Fitting a nanobody to a Gnk2-homologous domain

How does a binder fit a surface where acidic, basic and oily side chains lie side by side? Burying a charge costs it its water, and a group that suits one neighbour may repel the next. This is the problem posed by a helix and adjoining strands of our target, a Gnk2-homologous domain-containing protein from fabids. Nothing here has been tested at the bench: the structures and all effects on binding are computed predictions.

Target sequence: MWNVEDVENPTSFNLKVKDLLSRLSNKAYANPKFYATGDLKLDSSSKLYGLAQCTRDLSGLDCKKCLDTAISELPNCCDGKRGGRVVGGSCNVRYELYHFVHA

Starting nanobody: QVQLVESGGGSVQAGGSLRLSCAASGSTFSISTMGWFRQAPGKEREGVAALSTDDGSTYYADSVKGRFTVSLDNAKNTVYLQMNSLKPEDTALYYCAADTISVSDSGFLLGADYWGQGTQVTVSA

Modelled complex:
């Protein structure tokens, strides 16, 4: 059962967003494709979905720096919002409460 | 807040078998993948086998396919690695690992977020 009276506070939600996107970022810059997607369980009925990617012209280090900066900007755009996207110069991160990645 | 404890390591002659166990405790509901990595002296840590806790899908490194089997006992929150037809090349420190995120298509064998302390497996010629 999902229950609107069981809504998590924005602080806890924001921490889960940062956690997911940071962990996907770590996998993305170490991946030859500079790309990672995944999800984590929020509760028994909902998941948080994420994506991190860099353009292929970056070095691994520059990809990491771009993604770290993008993640640090999440509070400015996306605090408490059910979805968001931060686009850096050559990278981006995104999160949603629905599956949004298609192969 | 996931703790992993391995057991079952030891010494065996080539051609022999061992079964490794890994008990998970803590926030185990959130675990999406469990599995095994190994590191031989002078080599990088490599993924060996993994199992999705969501649908039971399994993944194996090419070097162990047909010889190793990963399985899960949900009642005990314990993942097993049955290692058959062991070779000296299988000698390594074996780590249990778990991940609370599900990463698409790359599988667990690329890395994990929670680690046990490892159990030594030694296969003599």
């Amino acid at each position: 059962m999902w229950n609107v009276e069981d809504v998590e506070n924005p602080t806890s939600f924001n921490l889960k967003v940062k956690d997911l996107l940071s962990r996907l970022s770590n996998k993305a810059y170490a991946n030859p494709k500079f790309y990672a997607t995944g999800d984590l369980k929020l509760d028994s009925s909902s998941k948080l979905y994420g994506l991190a990617q860099c353009t292929r012209d970056l070095s691994g280090l520059d990809c990491k720096k771009c993604l770290d900066t993008a993640i640090s900007e999440l509070p400015n755009c996306c605090d408490g919002k059910r979805g968001g996207r931060v686009v850096g110069g050559s990278c981006n991160v995104r999160y949603e409460l629905y599956h949004f990645v298609h192969a | 807040q996931v703790q992993l404890v391995e057991s079952g390591g030891g010494s065996v002659q080539a051609g022999g078998s061992l079964r490794l166990s890994c008990a998970a405790s803590g926030s185990t509901f959130s675990i999406s993948t469990m599995g095994w990595f190994r590191q031989a002296p002078g080599k990088e840590r490599e993924g060996v086998a993994a199992l999705s806790t969501d649908d039971g899908s399994t993944y194996y490194a090419d070097s162990v396919k047909g010889r190793f089997t990963v399985s899960l006992d949900n009642a005990k929150n314990t993942v097993y690695l049955q290692m058959n037809s062991l070779k000296p090349e299988d000698t390594a420190l074996y780590y249990c690992a778990a991940d609370t995120i599900s990463v698409s298509d790359s599988g667990f064998l690329l890395g994990a977020d929670y680690w046990g302390q490892g159990t030594q497996v030694t296969v003599s010629a």

Numbering runs sequentially along each chain, and residues belong to the binder unless marked as the target's. Initially, the CDR3 loop pairs its backbone with target T37 and D39, rests I101 against target L20, R23 and L40, and brings D99 and D113 to target R23. CDR1 and CDR2 reach target K41. Each mutant is compared with the parent sequence, meaning the best design so far.

Q: What happens when CDR3 receives L109D and D113E?

A: The pair is predicted to improve binding and is carried forward. L109 has no lasting contact, whereas D109 forms a salt bridge with target K27. E113 gives up the bridge that D113 makes to target R23, and T100 loses its hydrogen bond there. The new charge pair may outweigh these losses, though neither mutation is tested alone.

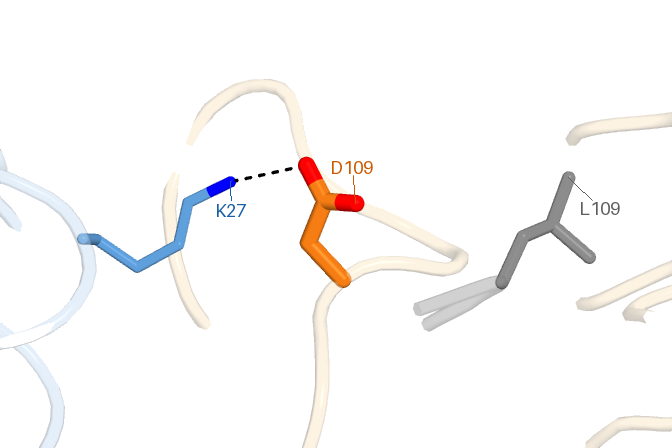
L109D beside target K27, with the old binder laid onto the new pose; old side chains are gray, new ones orange and target residues blue. Here and below, any dashes link polar atoms that lie close in one sampled model; the description keeps to bonds found in a majority of the models.

Q: How do F29S and S30L in CDR1 fare with I101V and G111Y in CDR3?

A: Predicted binding is reduced, so the parent sequence stays. The shorter V101 keeps target R23 and L40 but no longer reaches target D19 and L20. S29 loses target D43, L30 settles against target K41 and D43, and Y111 only grazes target R23. Poorer filling at 101 is one plausible cause.

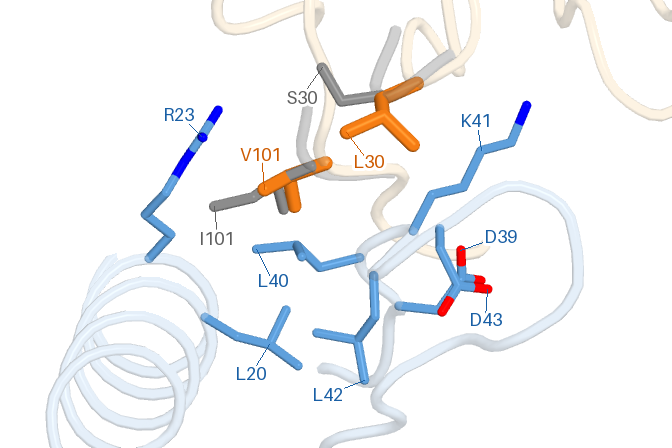
I101V and S30L, with target L20, R23, L40, K41 and D43.

Q: What about S32Y in CDR1 with V103D in CDR3?

A: Together they are predicted to be neutral, and neither is kept. Y32 lies along target D39, L40 and K41 and hydrogen-bonds to target D39 and K47. D103 trades nonpolar contact with target L24 for a salt bridge to target R23. Hydrogen bonds from I31 and S104 disappear, so gains and losses may cancel.

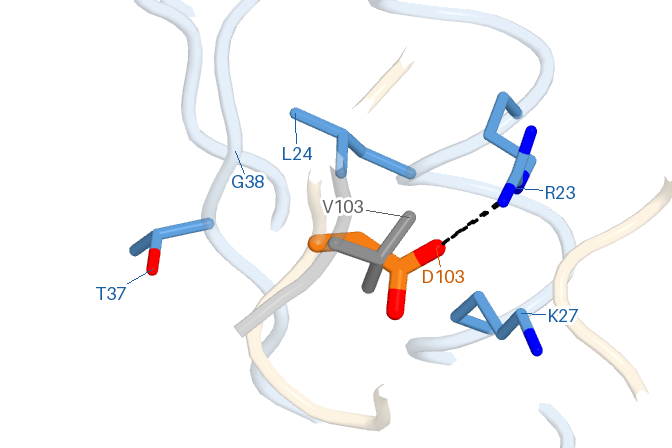
V103D among target R23, L24 and K27.

Q: What does G111D do on its own in CDR3?

A: This mutation is predicted to be beneficial and joins the parent sequence. Where glycine hardly meets target R23, aspartate rests against it and makes a hydrogen bond involving the backbone. D109 also gains a bridge to that arginine. Another acid probably suits this positively charged face of the helix.

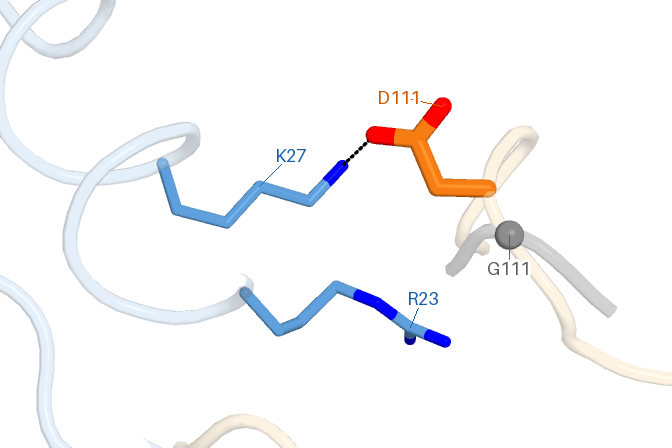
G111D near target R23 and K27.

Q: Suppose CDR3 now takes D109Y and E113D?

A: The mutant is far inferior by the score and is dropped. Y109 hydrogen-bonds to target R23 and leans on target K27, but the salt bridges of D109 to both are gone. D111 and D113 gain bridges to target R23 without rescuing the design, suggesting that where an acid sits matters.

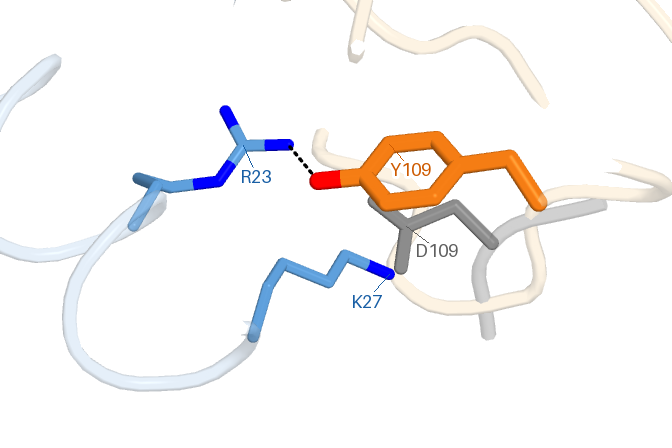
D109Y facing target R23 and K27.

Q: What is the effect of S30L alone in CDR1?

A: Predicted binding is essentially unchanged, and serine stays. Leucine rests against target K41, which serine only brushes, and D109 gains contact with target K27. This extra packing appears to be worth little by itself.

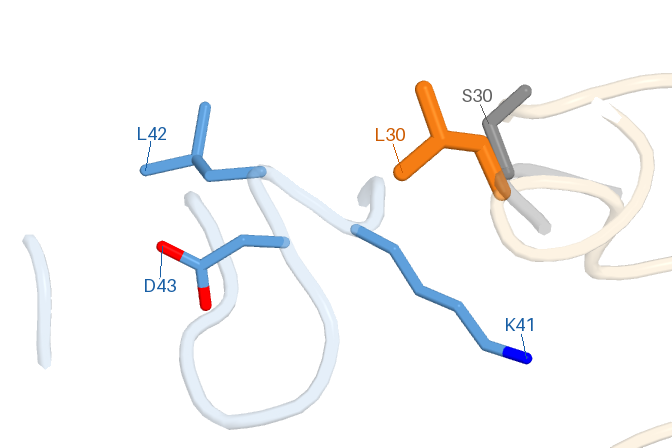
S30L alongside target K41, L42 and D43.

Q: How does S30H in CDR1 combine with T100I, S104Y and D109N in CDR3?

A: The set is predicted to impair binding severely and is discarded. The mutant cannot be placed reliably on the target, so only the old contacts offer clues. D109N removes the charge that pairs with target R23 and K27, while S104Y puts a bulky ring where serine hydrogen-bonds to target T37. Either could contribute.

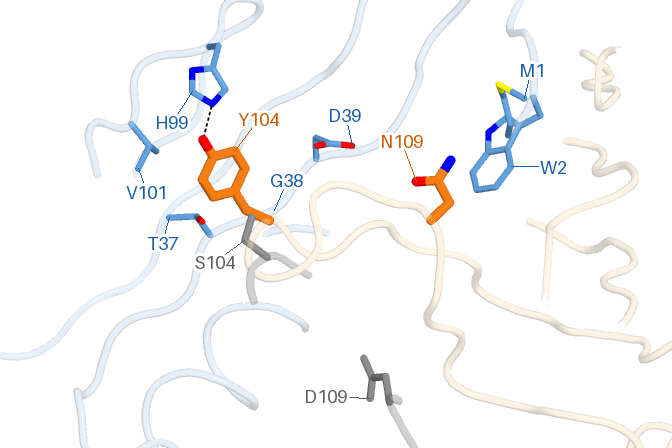
S104Y and D109N, with target residues including T37, G38 and D39.

Q: What follows from S30V in CDR1 and D111E in CDR3?

A: These mutations are predicted to be harmless, but bring no clear gain and are not adopted. V30, like serine, scarcely reaches target K41. E111 replaces the backbone hydrogen bond to target R23 with salt bridges to target R23 and K27, so either acid seems acceptable here.

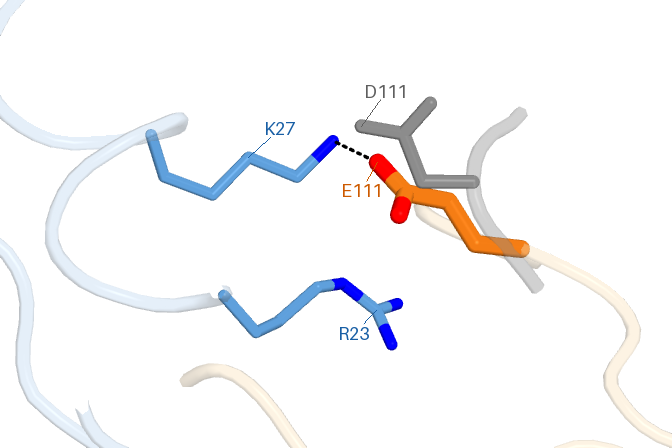
D111E next to target R23 and K27.

Q: What if S30Q in CDR1 accompanies I101Y, D109Y and D111Y in CDR3?

A: Predicted binding is greatly reduced, and the parent sequence stands. No trustworthy arrangement of the complex emerges. The mutant removes acids facing the target helix and puts a large ring where I101 fits against target L20, R23 and L40. Lost charge and crowding are both possible explanations.

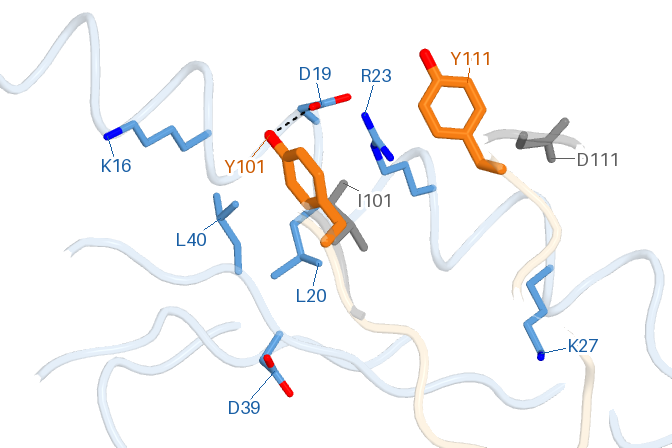
I101Y and D111Y, with target L20, R23, K27 and L40.

Q: How does the design respond to S52R in CDR2 and S102Y in CDR3?

A: This mutant is superior by the score and becomes the parent sequence. S52 has no stable partner, but the long, positive arginine forms a salt bridge with target D39, despite approaching the like charge of target K47. Y102 preserves the backbone pairing with target D39 and adds packing against it. Either mutation, or both, may supply the gain.

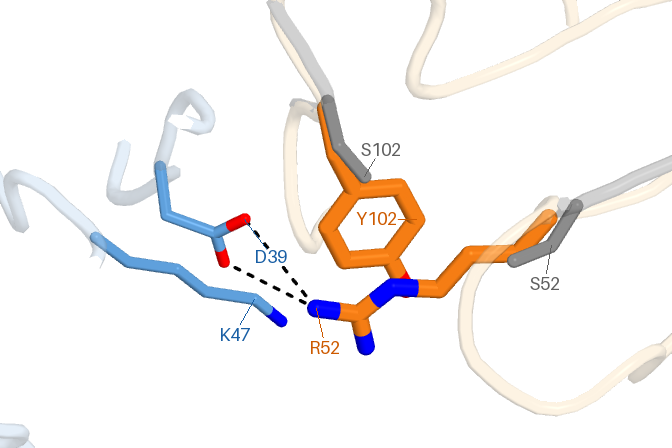
S102Y and S52R around target D39 and K47.

Q: What comes of D54N in CDR2 with D99T in CDR3?

A: The pair is predicted to be harmful and is left behind. N54 loses the salt bridges to target K41 and K47, and T99 loses the one to target R23. The bridges from R52 to target D39 and from D109 to target R23 also vanish. New bonds from F29 and E113 apparently cannot make up for this thinner charge network.

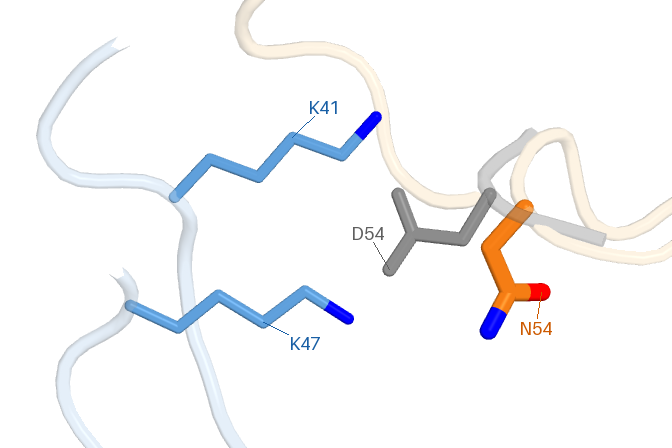
D54N near target K41 and K47.

Q: Where do I101P and D109L in CDR3 lead?

A: They are predicted to be strongly deleterious and are rejected. The new contacts are too uncertain to read. Proline restricts the backbone and may not fill the space I101 occupies against target L20 and L40, while leucine cannot replace the ionic bonds of D109 to target R23 and K27.

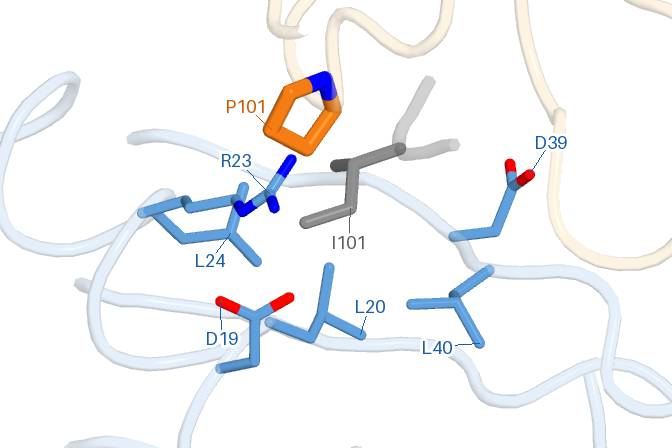
I101P amid target D19, L20, R23 and L40.

Q: What does the single CDR1 mutation S32D do?

A: It is predicted to impair binding sharply, so it is not kept. Serine lightly touches target L40 and K41, whereas aspartate holds no steady contact, and D109 loses its packing against target K27. A carboxylate may be costly beside the oily target L40 and acidic target D39, although the small contact changes do not explain so large a drop.

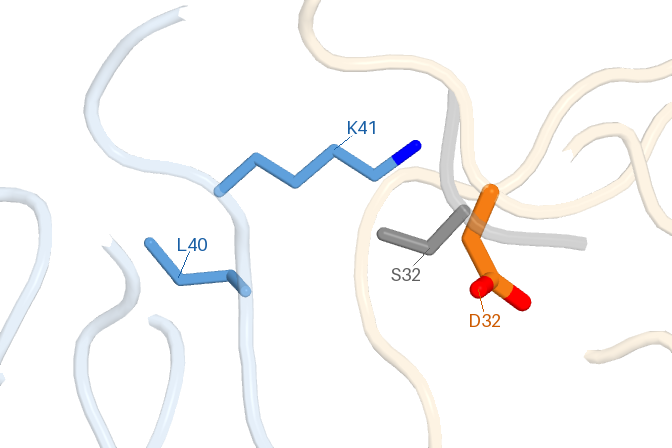
S32D beside target L40 and K41.

Q: What about F29L, S30L and S32L in CDR1, plus D55S in CDR2?

A: Predicted binding is improved, and all four mutations are retained. L32 lies against target D39, L40 and K41, L30 meets target K41 and D43, and L29 gains a backbone hydrogen bond to target K41. Position 55 stays out of contact. I31 and D54 lose their bonds to target K41, and Y102 loses its packing against target D39. The leucines plausibly compensate by covering the strand's nonpolar atoms, including the lysine's hydrocarbon stem.

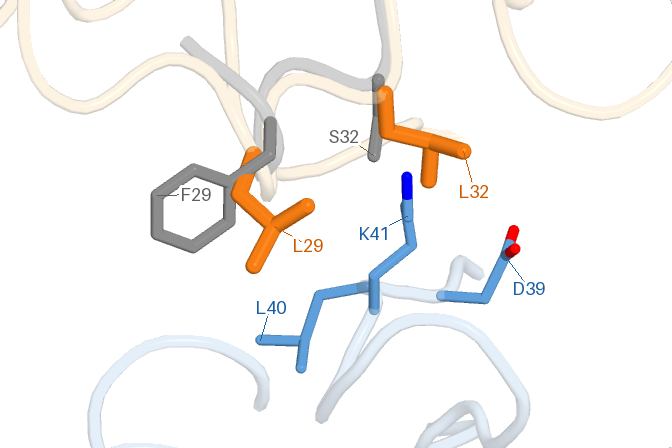
S32L and F29L along target D39, L40 and K41.

Q: How does L29F in CDR1 fare with D99G, Y102N and D109Y in CDR3?

A: The combination is predicted to be very harmful, leaving the parent sequence in place. Its position on the target is unresolved. D99 and D109 both pair with target R23 in the parent sequence, so losing them together is a reasonable suspect, though the other mutations may share the blame.

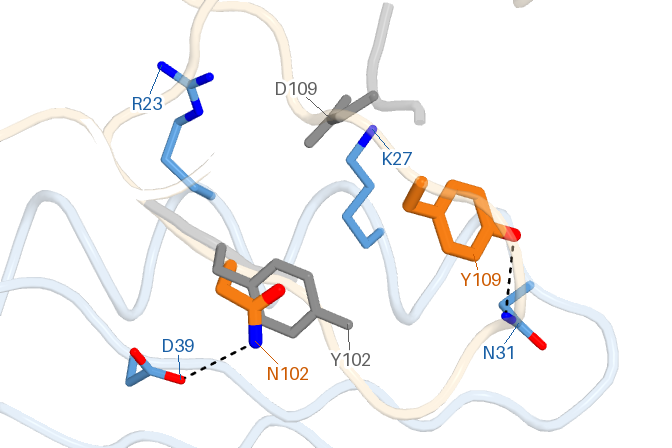
Y102N and D109Y, with target R23, K27, N31 and D39.

Q: What happens when I101P is paired with D111Y in CDR3?

A: By the score this mutant is far inferior, and it is set aside. There is no dependable model of its interface. D109 is still present, so that acid evidently cannot offset replacing both the nonpolar I101 and the acidic D111, neighbours of target R23.

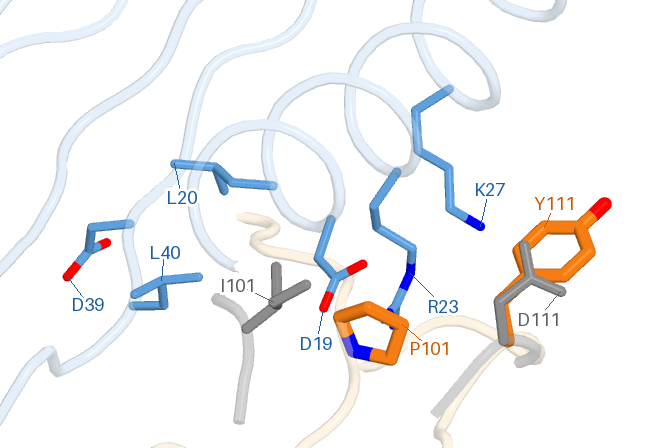
I101P and D111Y laid onto the earlier design's pose, with target L20, R23, K27 and L40.

Q: What results from L30A in CDR1, D54M in CDR2, and A112W and E113D in CDR3?

A: The set is predicted to be highly deleterious and is not carried forward. A30 loses contact with target K41 and D43, M54 loses the bridge to target K47, and W112 finds no stable partner. D111 and D113 gain bridges to target R23 as D109 loses its own. The damage may be spread across all three loops.

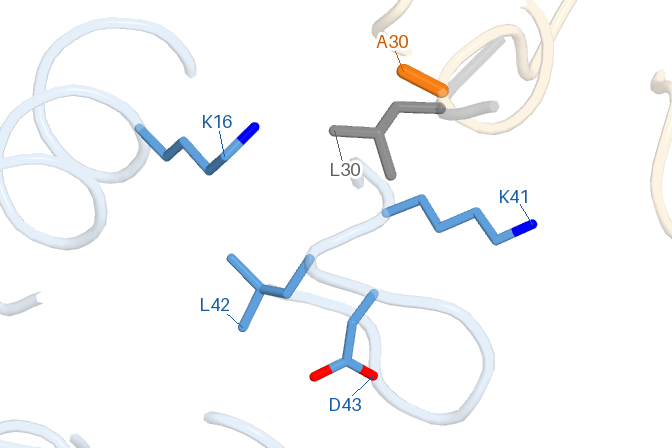
L30A near target K41, L42 and D43.

Q: How do S104D and G107P in CDR3 affect the design?

A: They are predicted to be helpful, and both are kept. D104 preserves the backbone pairing and hydrogen bonding with target T37 and fits more closely against it, despite the nearby negative charge of target D39. Position 107 makes no lasting contact before or after. Proline might stiffen the loop in a useful shape, but the two effects cannot be separated.

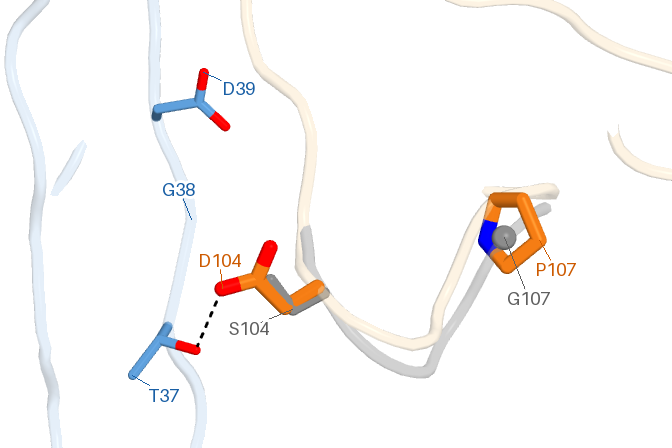
S104D and G107P, with target T37, G38 and D39.

That mutant is the best design overall, far superior to the start by the score, with a confidently predicted interface. It carries F29L, S30L, S32L, S52R, D55S, S102Y, S104D, G107P, L109D, G111D and D113E.

Final sequence: QVQLVESGGGSVQAGGSLRLSCAASGSTLLILTMGWFRQAPGKEREGVAALRTDSGSTYYADSVKGRFTVSLDNAKNTVYLQMNSLKPEDTALYYCAADTIYVDDSPFDLDAEYWGQGTQVTVSA

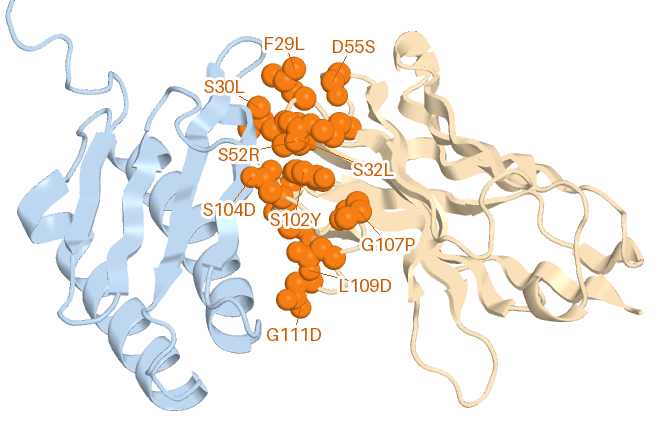
The whole final complex, with the target pale blue, the binder pale orange and side chains that differ from the start as orange spheres.

At the helix, the predictions favor acids at binder positions 99, 109 and 111, facing target R23 and K27. The evidence is cleanest at 111, where aspartate helps alone and glutamate appears tolerated. Beside these charges they favor I101 against target L20 and L40, with V103 covering target L24.

Along the strands, the favored design pairs the backbones of 102 and 104 with target D39 and T37, lays CDR1 leucines around target K41, and matches R52 to target D39 and D54 to target K47. Most of these residues are tested only in groups, so their individual worth is uncertain.

The predictions argue against aspartate at 32 and, less directly, against swapping I101 for valine, proline or tyrosine, or removing the acids at 54, 99, 109 and 111. On this mixed surface, they favor placing each charge within reach of its opposite and covering the nonpolar patches between with aliphatic side chains.